User: The target is a 4Fe-4S Wbl-type domain-containing protein from Pseudomonas.

Target sequence: MSVTYLPLEAWNKHWKLDGLRVRCRLCGSAQCFTDAVAFSHALGCKARSLKAQYPGRELTSILHQKIQSGLS

Starting minibinder: HKLKKLKRKWKQSNFVLFYNLAVKALVPPGRPPGPREMRLIMRILRRLARFIDRQAELVVKGKISEDEAQNEIINFGIRLIQEARAELANN

Folding the sequences together gives this model.
Amino acid sequence: MSVTYLPLEAWNKHWKLDGLRVRCRLCGSAQCFTDAVAFSHALGCKARSLKAQYPGRELTSILHQKIQSGLS
Amino acid sequence: HKLKKLKRKWKQSNFVLFYNLAVKALVPPGRPPGPREMRLIMRILRRLARFIDRQAELVVKGKISEDEAQNEIINFGIRLIQEARAELANN
Repeated sequence: MSVTYLPLEAWNKHWKLDGLRVRCRLCGSAQCFTDAVAFSHALGCKARSLKAQYPGRELTSILHQKIQSGLS
Repeated sequence: HKLKKLKRKWKQSNFVLFYNLAVKALVPPGRPPGPREMRLIMRILRRLARFIDRQAELVVKGKISEDEAQNEIINFGIRLIQEARAELANN
């Protein structure tokens, strides 16, 4: 059964891991996925949000949750 | 040389990611990995490296996309960590 993990699927719709950087799929802007600062989109990107976005932290949290759920 | 470049790129990113995930999953907070945990972590990274090589070959041959390969690498790495954690619990 090819089961997708929904939180990772949702992350992949907007973001891509491209080498050591996380890239917005809409505007192409990228920054190091270990970076502590909020993501900076290119000017005019439709994916820009009023809330600060931390896609690298989100990815790590999603994967950590997946690892823990498989053991419980 | 396109193949070698992709292998290096993916190993760099995935080693950083999965080393951190493996430490968090296998080692109690507040201390560095011990010899047993380090052996398991290094085994995870070695197996991941071989899997990355195979995925990179498939991408260069046009058999899968980069996105598909990255998803498979993530799934494989998670499975390796889960197996290592279970191994520690059984011993």

All structures and outcomes here are predicted rather than measured, so real binding may differ.

In the model, do the binder changes K24A and R85K tighten or loosen the complex?

Reply: Neither; predicted binding is about the same, so the starting design remains the template, the best so far on which each candidate is built. A24 only grazes target H64, where lysine rested, K85 leaves target L71, and binder N71 loses its hydrogen bond to target N12. These contacts seem dispensable here.

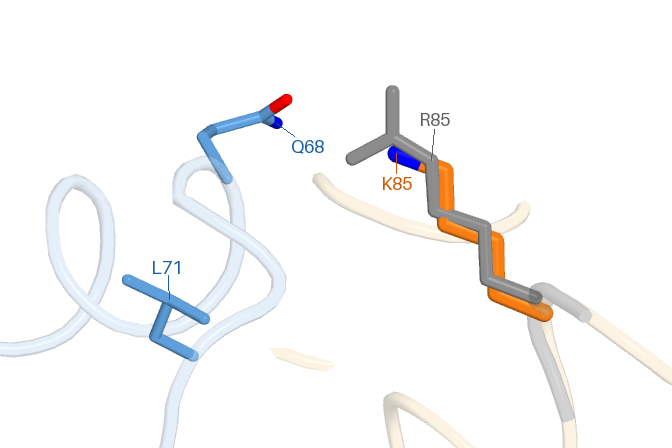
R85K near target Q68 and L71, with the old side chain gray, the new one orange and target residues blue. Only one of the repeated predictions is pictured each time, with dashes for its possible hydrogen bonds; the text goes by what most predictions agree on, which may be fewer bonds.

User: If L21Y and K24H were the only differences from the template, would binding remain the same?

Reply: No, predicted binding falls sharply. L21 lay against target L63, H64 and I67, and K24 against H64. The candidate cannot be placed reliably; tyrosine may be too bulky for that largely nonpolar patch.

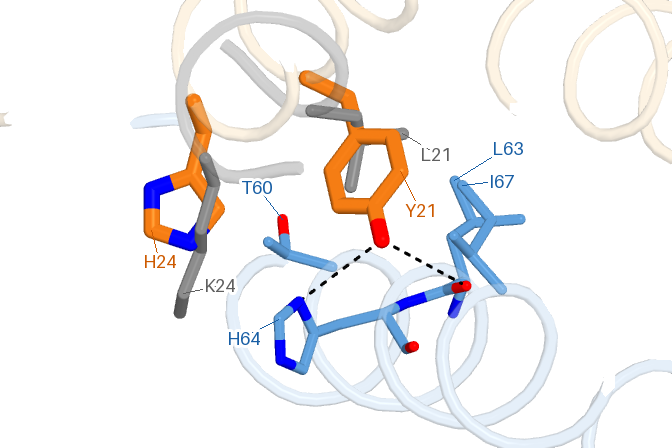
L21Y and K24H near target L63, H64 and I67.

User: Sort I78F, I81V and Q82T, together, into one bin: stronger binder, weaker binder or no change.

Reply: A much weaker binder, as modelled. All three original residues touched target I67, and Q82 hydrogen-bonded to the backbone of target K66. No dependable pose emerges, perhaps because the new shapes fit poorly around I67.

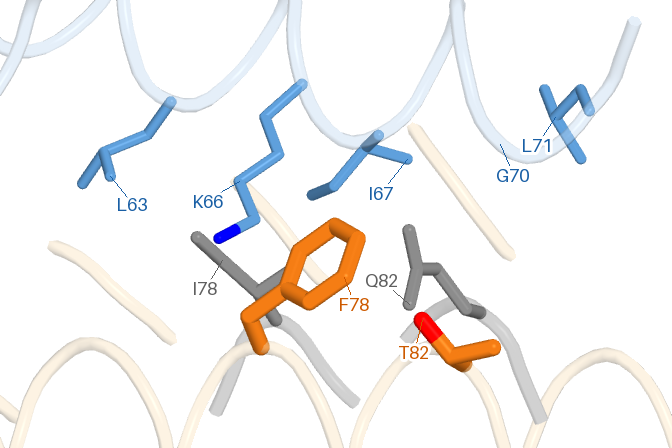
I78F and Q82T beside target K66, I67 and L71.

User: Quick question: do L17A, L21T and N71H improve binding?

Reply: No, predicted binding is far worse. The leucines covered target F33, L63 and I67, while N71 bonded to target N12. The new arrangement is uncertain, but shrinking both leucines plausibly leaves too little hydrophobic surface to bury.

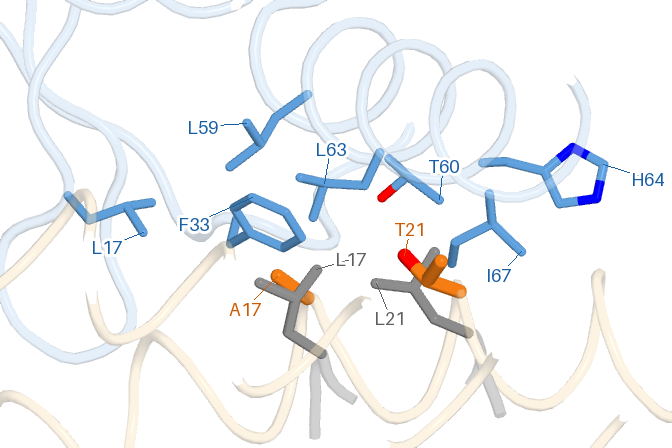
L21T and L17A near target F33, L63 and I67.

User: In the model, do K9T and V16E tighten or loosen the complex?

Reply: They loosen the modelled complex. T9 loses lysine's salt bridge to target D18. E16 keeps valine's contact with target F33 and adds T34, but a carboxylate beside that nonpolar ring may be unfavorable.

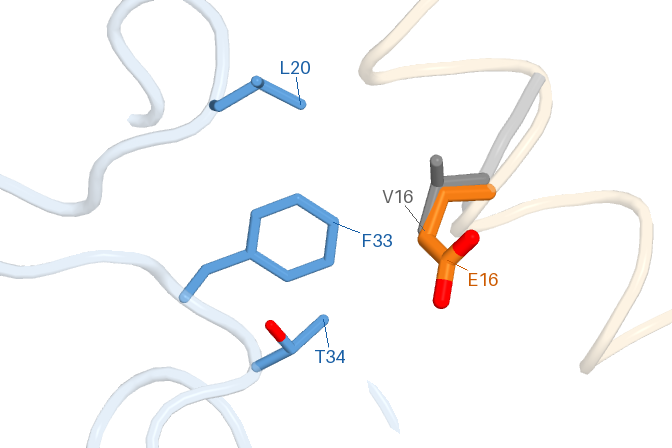
V16E beside target L20, F33 and T34.

User: With only S13K and N71Q altered, would binding remain the same?

Reply: No, it is expected to drop steeply. S13 sat against target G19 and L20, where lysine may lack room, and glutamine may overshoot N71's partner, target N12. Without a trustworthy pose, both explanations are tentative.

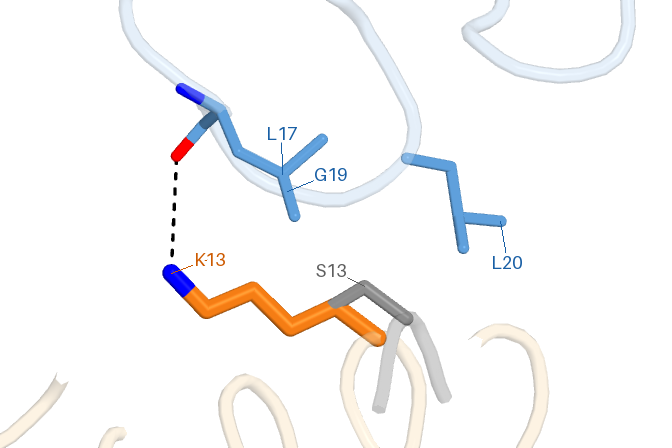
S13K near target L17, G19 and L20.

User: Which bin takes Q12D with Q82K: stronger, weaker or no change?

Reply: Stronger, by prediction, and this becomes the template. Position 12 only brushes target L20 either way. K82 keeps the hydrogen bond to target K66's backbone and adds one to L71's, while binder R85 trades contact with L71 for a bond to target I67's backbone. Lysine suits backbone carbonyls, though neither change is tested alone.

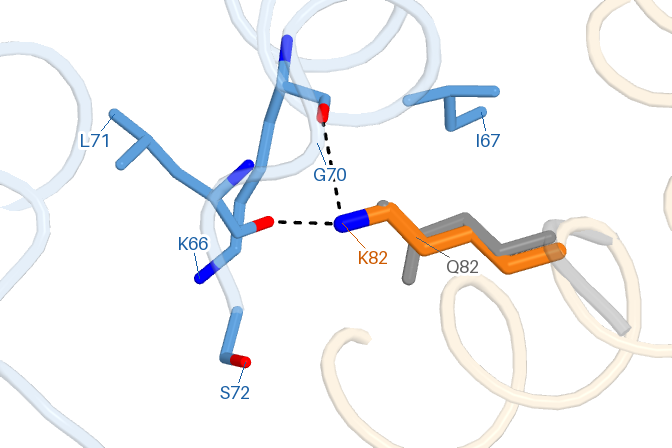
Q82K beside target K66, I67 and L71.

User: Do S13A and D67N make it bind better?

Reply: No, modelled binding is much worse. A13 retains target L20 but loses G19. N67 exchanges the salt bridge with target R25 for hydrogen bonds to target D18 and G19's backbone. Binder V16 and K82 also lose contacts, suggesting that the whole binder shifts.

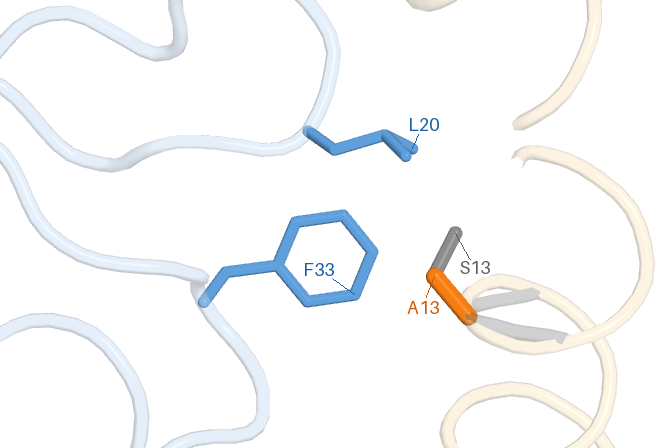
S13A near target L20 and F33, with the old binder laid onto the new pose.

User: Do N20P and L21I tighten or loosen the modelled complex?

Reply: They tighten it in the prediction, and both join the template. I21 keeps target L63 and H64 but touches T60 instead of I67, so its branching may fit better. Position 20 has no persistent target contact before or after; proline might bend the first helix, but contacts cannot establish its role.

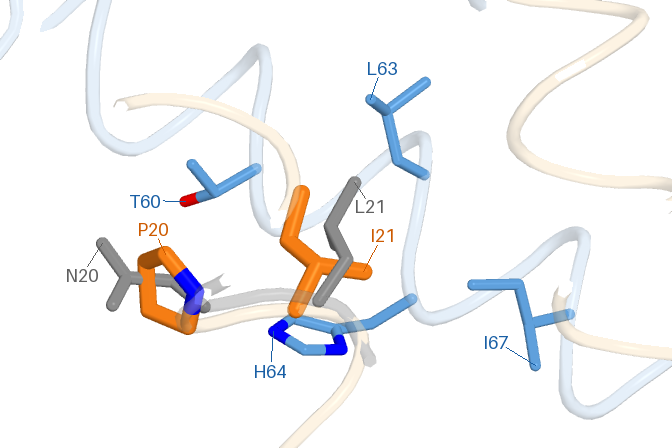
L21I and N20P with target T60, L63, H64 and I67.

User: If D67W and E72S were the only differences, would binding hold steady?

Reply: No, computed binding decreases greatly. In this template D67 pairs with target K16 and R25; W67 replaces those salt bridges with a contact to target N12. S72 loses glutamate's contact with target M1. Removing the acid from a basic patch is a likely cost.

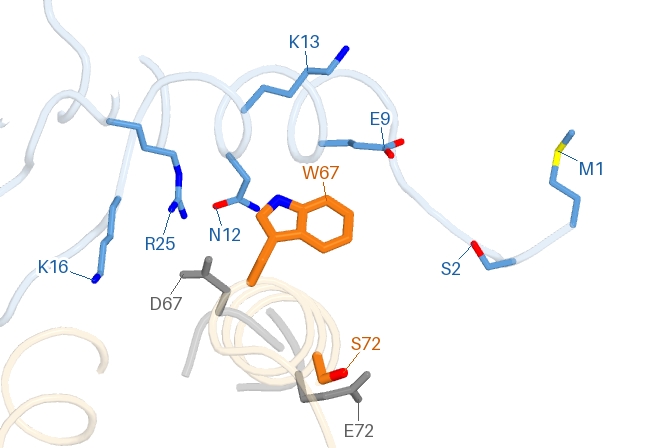
D67W and E72S with target M1, N12, K16 and R25.

User: Sort F18V with I81R: stronger, weaker or no change.

Reply: Far weaker, in the prediction. F18 leaned on target L63 and I81 on target I67. The new pose is unresolved, but shrinking one hydrophobic residue and charging the other probably spoils that nonpolar fit.

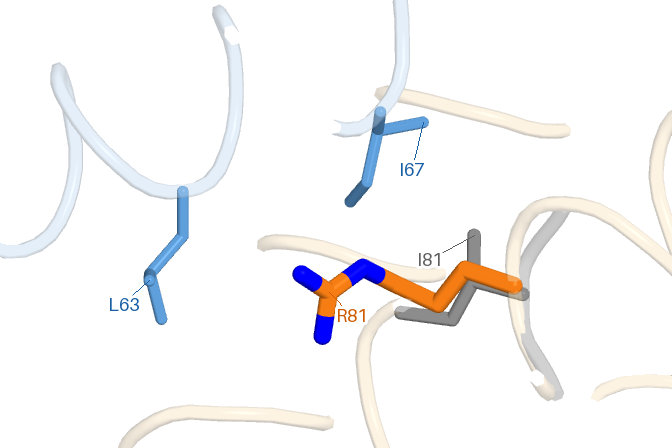
I81R near target L63 and I67, with the candidate laid onto the template's pose.

User: Quickly, do D67P and I78M help binding?

Reply: No, expected binding is far poorer, with no reliable placement. Proline removes the charge that paired with target K16 and R25 and may distort the third helix. Flexible methionine may also replace isoleucine poorly against target K66 and I67.

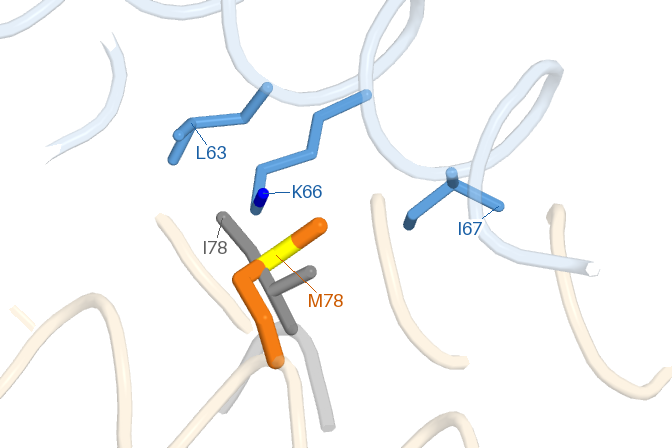
I78M beside target L63, K66 and I67.

User: In the model, do L17E and E72T tighten or loosen the complex?

Reply: They loosen it greatly, and the model settles on no pose. Binder L17 nestled among target F33, L59 and L63, where burying a charge is probably costly. E72's contact with target M1 may be lost too.

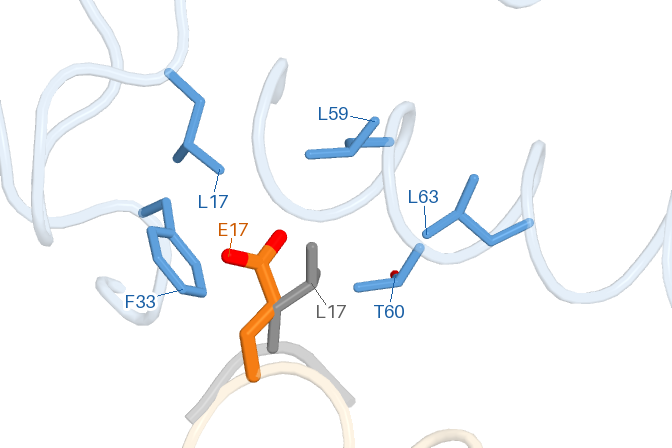
L17E near target F33, L59 and L63, with the candidate laid onto the template's pose.

User: Would binding stay the same with just N71Q and R85D?

Reply: No, a large decrease is predicted. Q71 loses the hydrogen bond to target N12. D85 touches target L71 but cannot donate arginine's hydrogen bond to target I67's backbone, and binder K82 loses its bond to target K66. A new salt bridge from binder E66 to target K16 apparently cannot compensate.

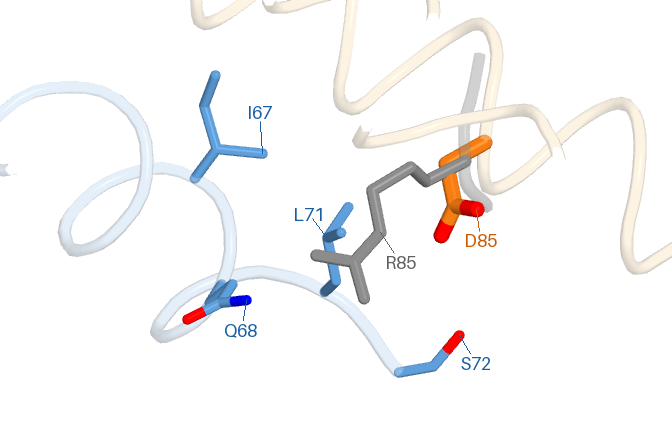
R85D near target I67, Q68 and L71.

User: Where do V16I, K24Y and F51K together belong: stronger, weaker or no change?

Reply: Much weaker, as computed. I16 still meets target L20 and F33, Y24 still meets target H64, and other contacts shift modestly, so the interface explains little. F51, on the second helix, has no steady target contact; lysine there might destabilize the binder's own fold.

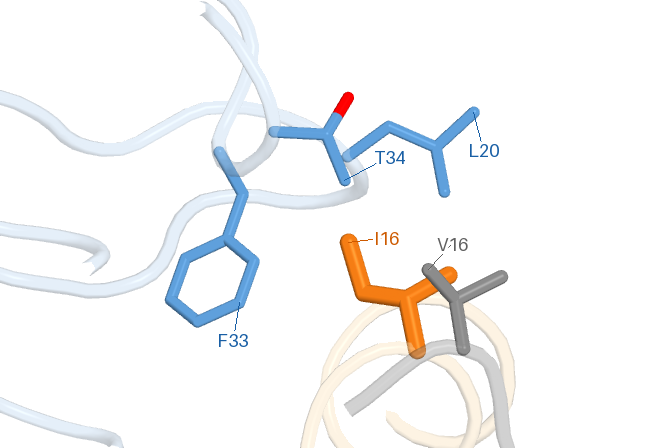
V16I beside target L20, F33 and T34.

User: Do W10M, V16I and E57K make it bind better?

Reply: Yes, predicted binding rises, making this the template. I16 adds target T34 to L20 and F33, and binder D12 settles against target G19 and L20, though binder I21 leaves target H64. Positions 10 and 57 make no lasting target contact. V16I also appears in the previous candidate, so it cannot simply take the credit.

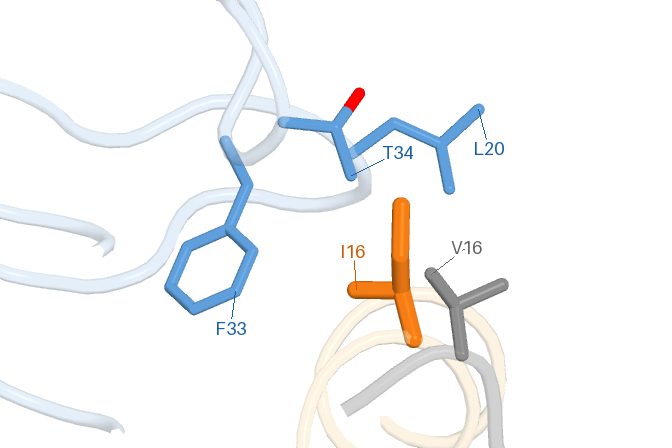
V16I with target L20, F33 and T34.

User: Do I74A and K82Q tighten or loosen the modelled complex?

Reply: They loosen it, by prediction. Alanine no longer reaches target L8 and L63, probably leaving a hydrophobic gap. Q82 keeps target I67 but loses G70, and binder R85 slips off I67.

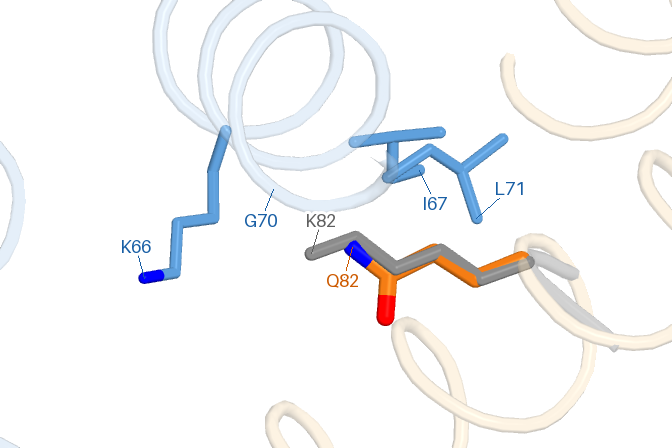
K82Q near target I67, G70 and L71.

User: If only S13W, N71H and I78E differed from the template, would binding be unchanged?

Reply: No, modelled binding falls substantially. W13 preserves the hydrogen bond to target G19's backbone, and E78 gains a salt bridge with target K66. However, H71 loses the bond to target N12, and binder F18 leaves target L63. Those losses, or E78's charge beside target I67, may outweigh the gain.

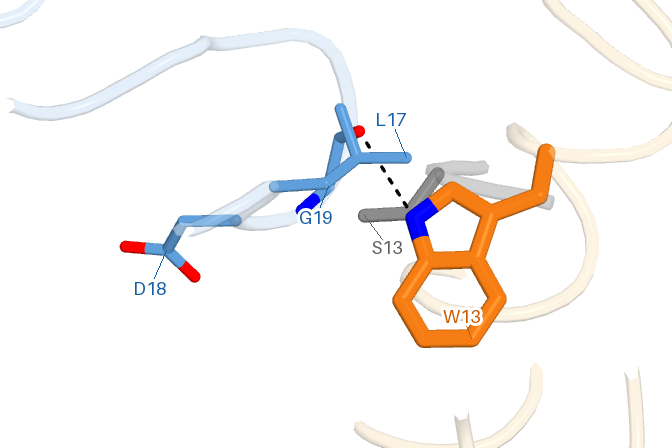
S13W beside target L17, D18 and G19.

User: Sort D12H, L17F and Q70N together: stronger, weaker or no change.

Reply: A far weaker predicted binder. F17 keeps leucine's partners and adds the target's own L17, which position 70 only skims before and after. But H12 withdraws from target G19 and L20, binder K9 loses its salt bridge to target D18, and binder S13 its hydrogen bond to G19. The larger ring may displace the first helix.

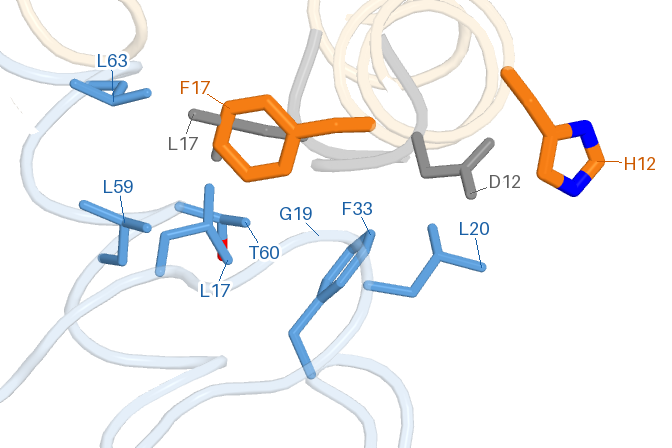
L17F and D12H near target G19, L20, F33 and L63.

User: Which design is best overall?

Reply: The template carrying W10M, Q12D, V16I, N20P, L21I, E57K and Q82K. It is predicted to bind far better than the start, with a confidently modelled interface.

Final sequence: HKLKKLKRKMKDSNFILFYPIAVKALVPPGRPPGPREMRLIMRILRRLARFIDRQAKLVVKGKISEDEAQNEIINFGIRLIKEARAELANN

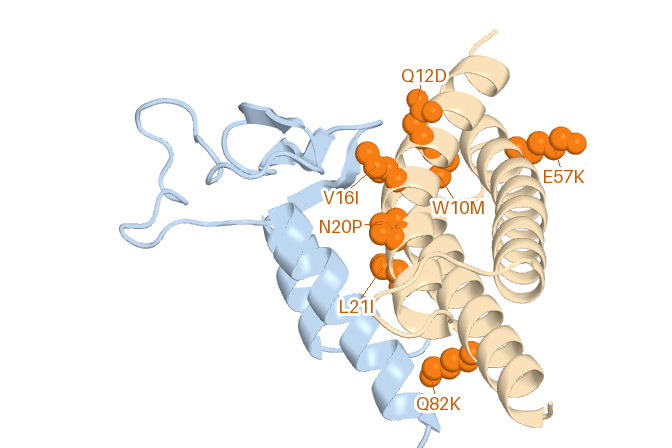
The final complex, with the target pale blue, the binder pale orange and side chains differing from the start as orange spheres.

User: What does this target want from a binder?

Reply: The predictions favor a hydrophobic face across two helices. Binder I16, L17, F18 and I21 cover the surface around target F33 and L63, while binder I74, I78 and I81 cover target L8, L63 and I67.

Around that face, they favor matched polar residues: a base at 9 for target D18, an acid at 67 for target R25, serine at 13 beside target G19, asparagine at 71 for target N12, and long basic side chains at 82 and 85 near target I67.

They disfavor charging or shrinking the hydrophobic face, placing aromatic rings at 17, 21 or 78, and removing the acid at 67. Every candidate combines changes, so each single-position preference remains an inference.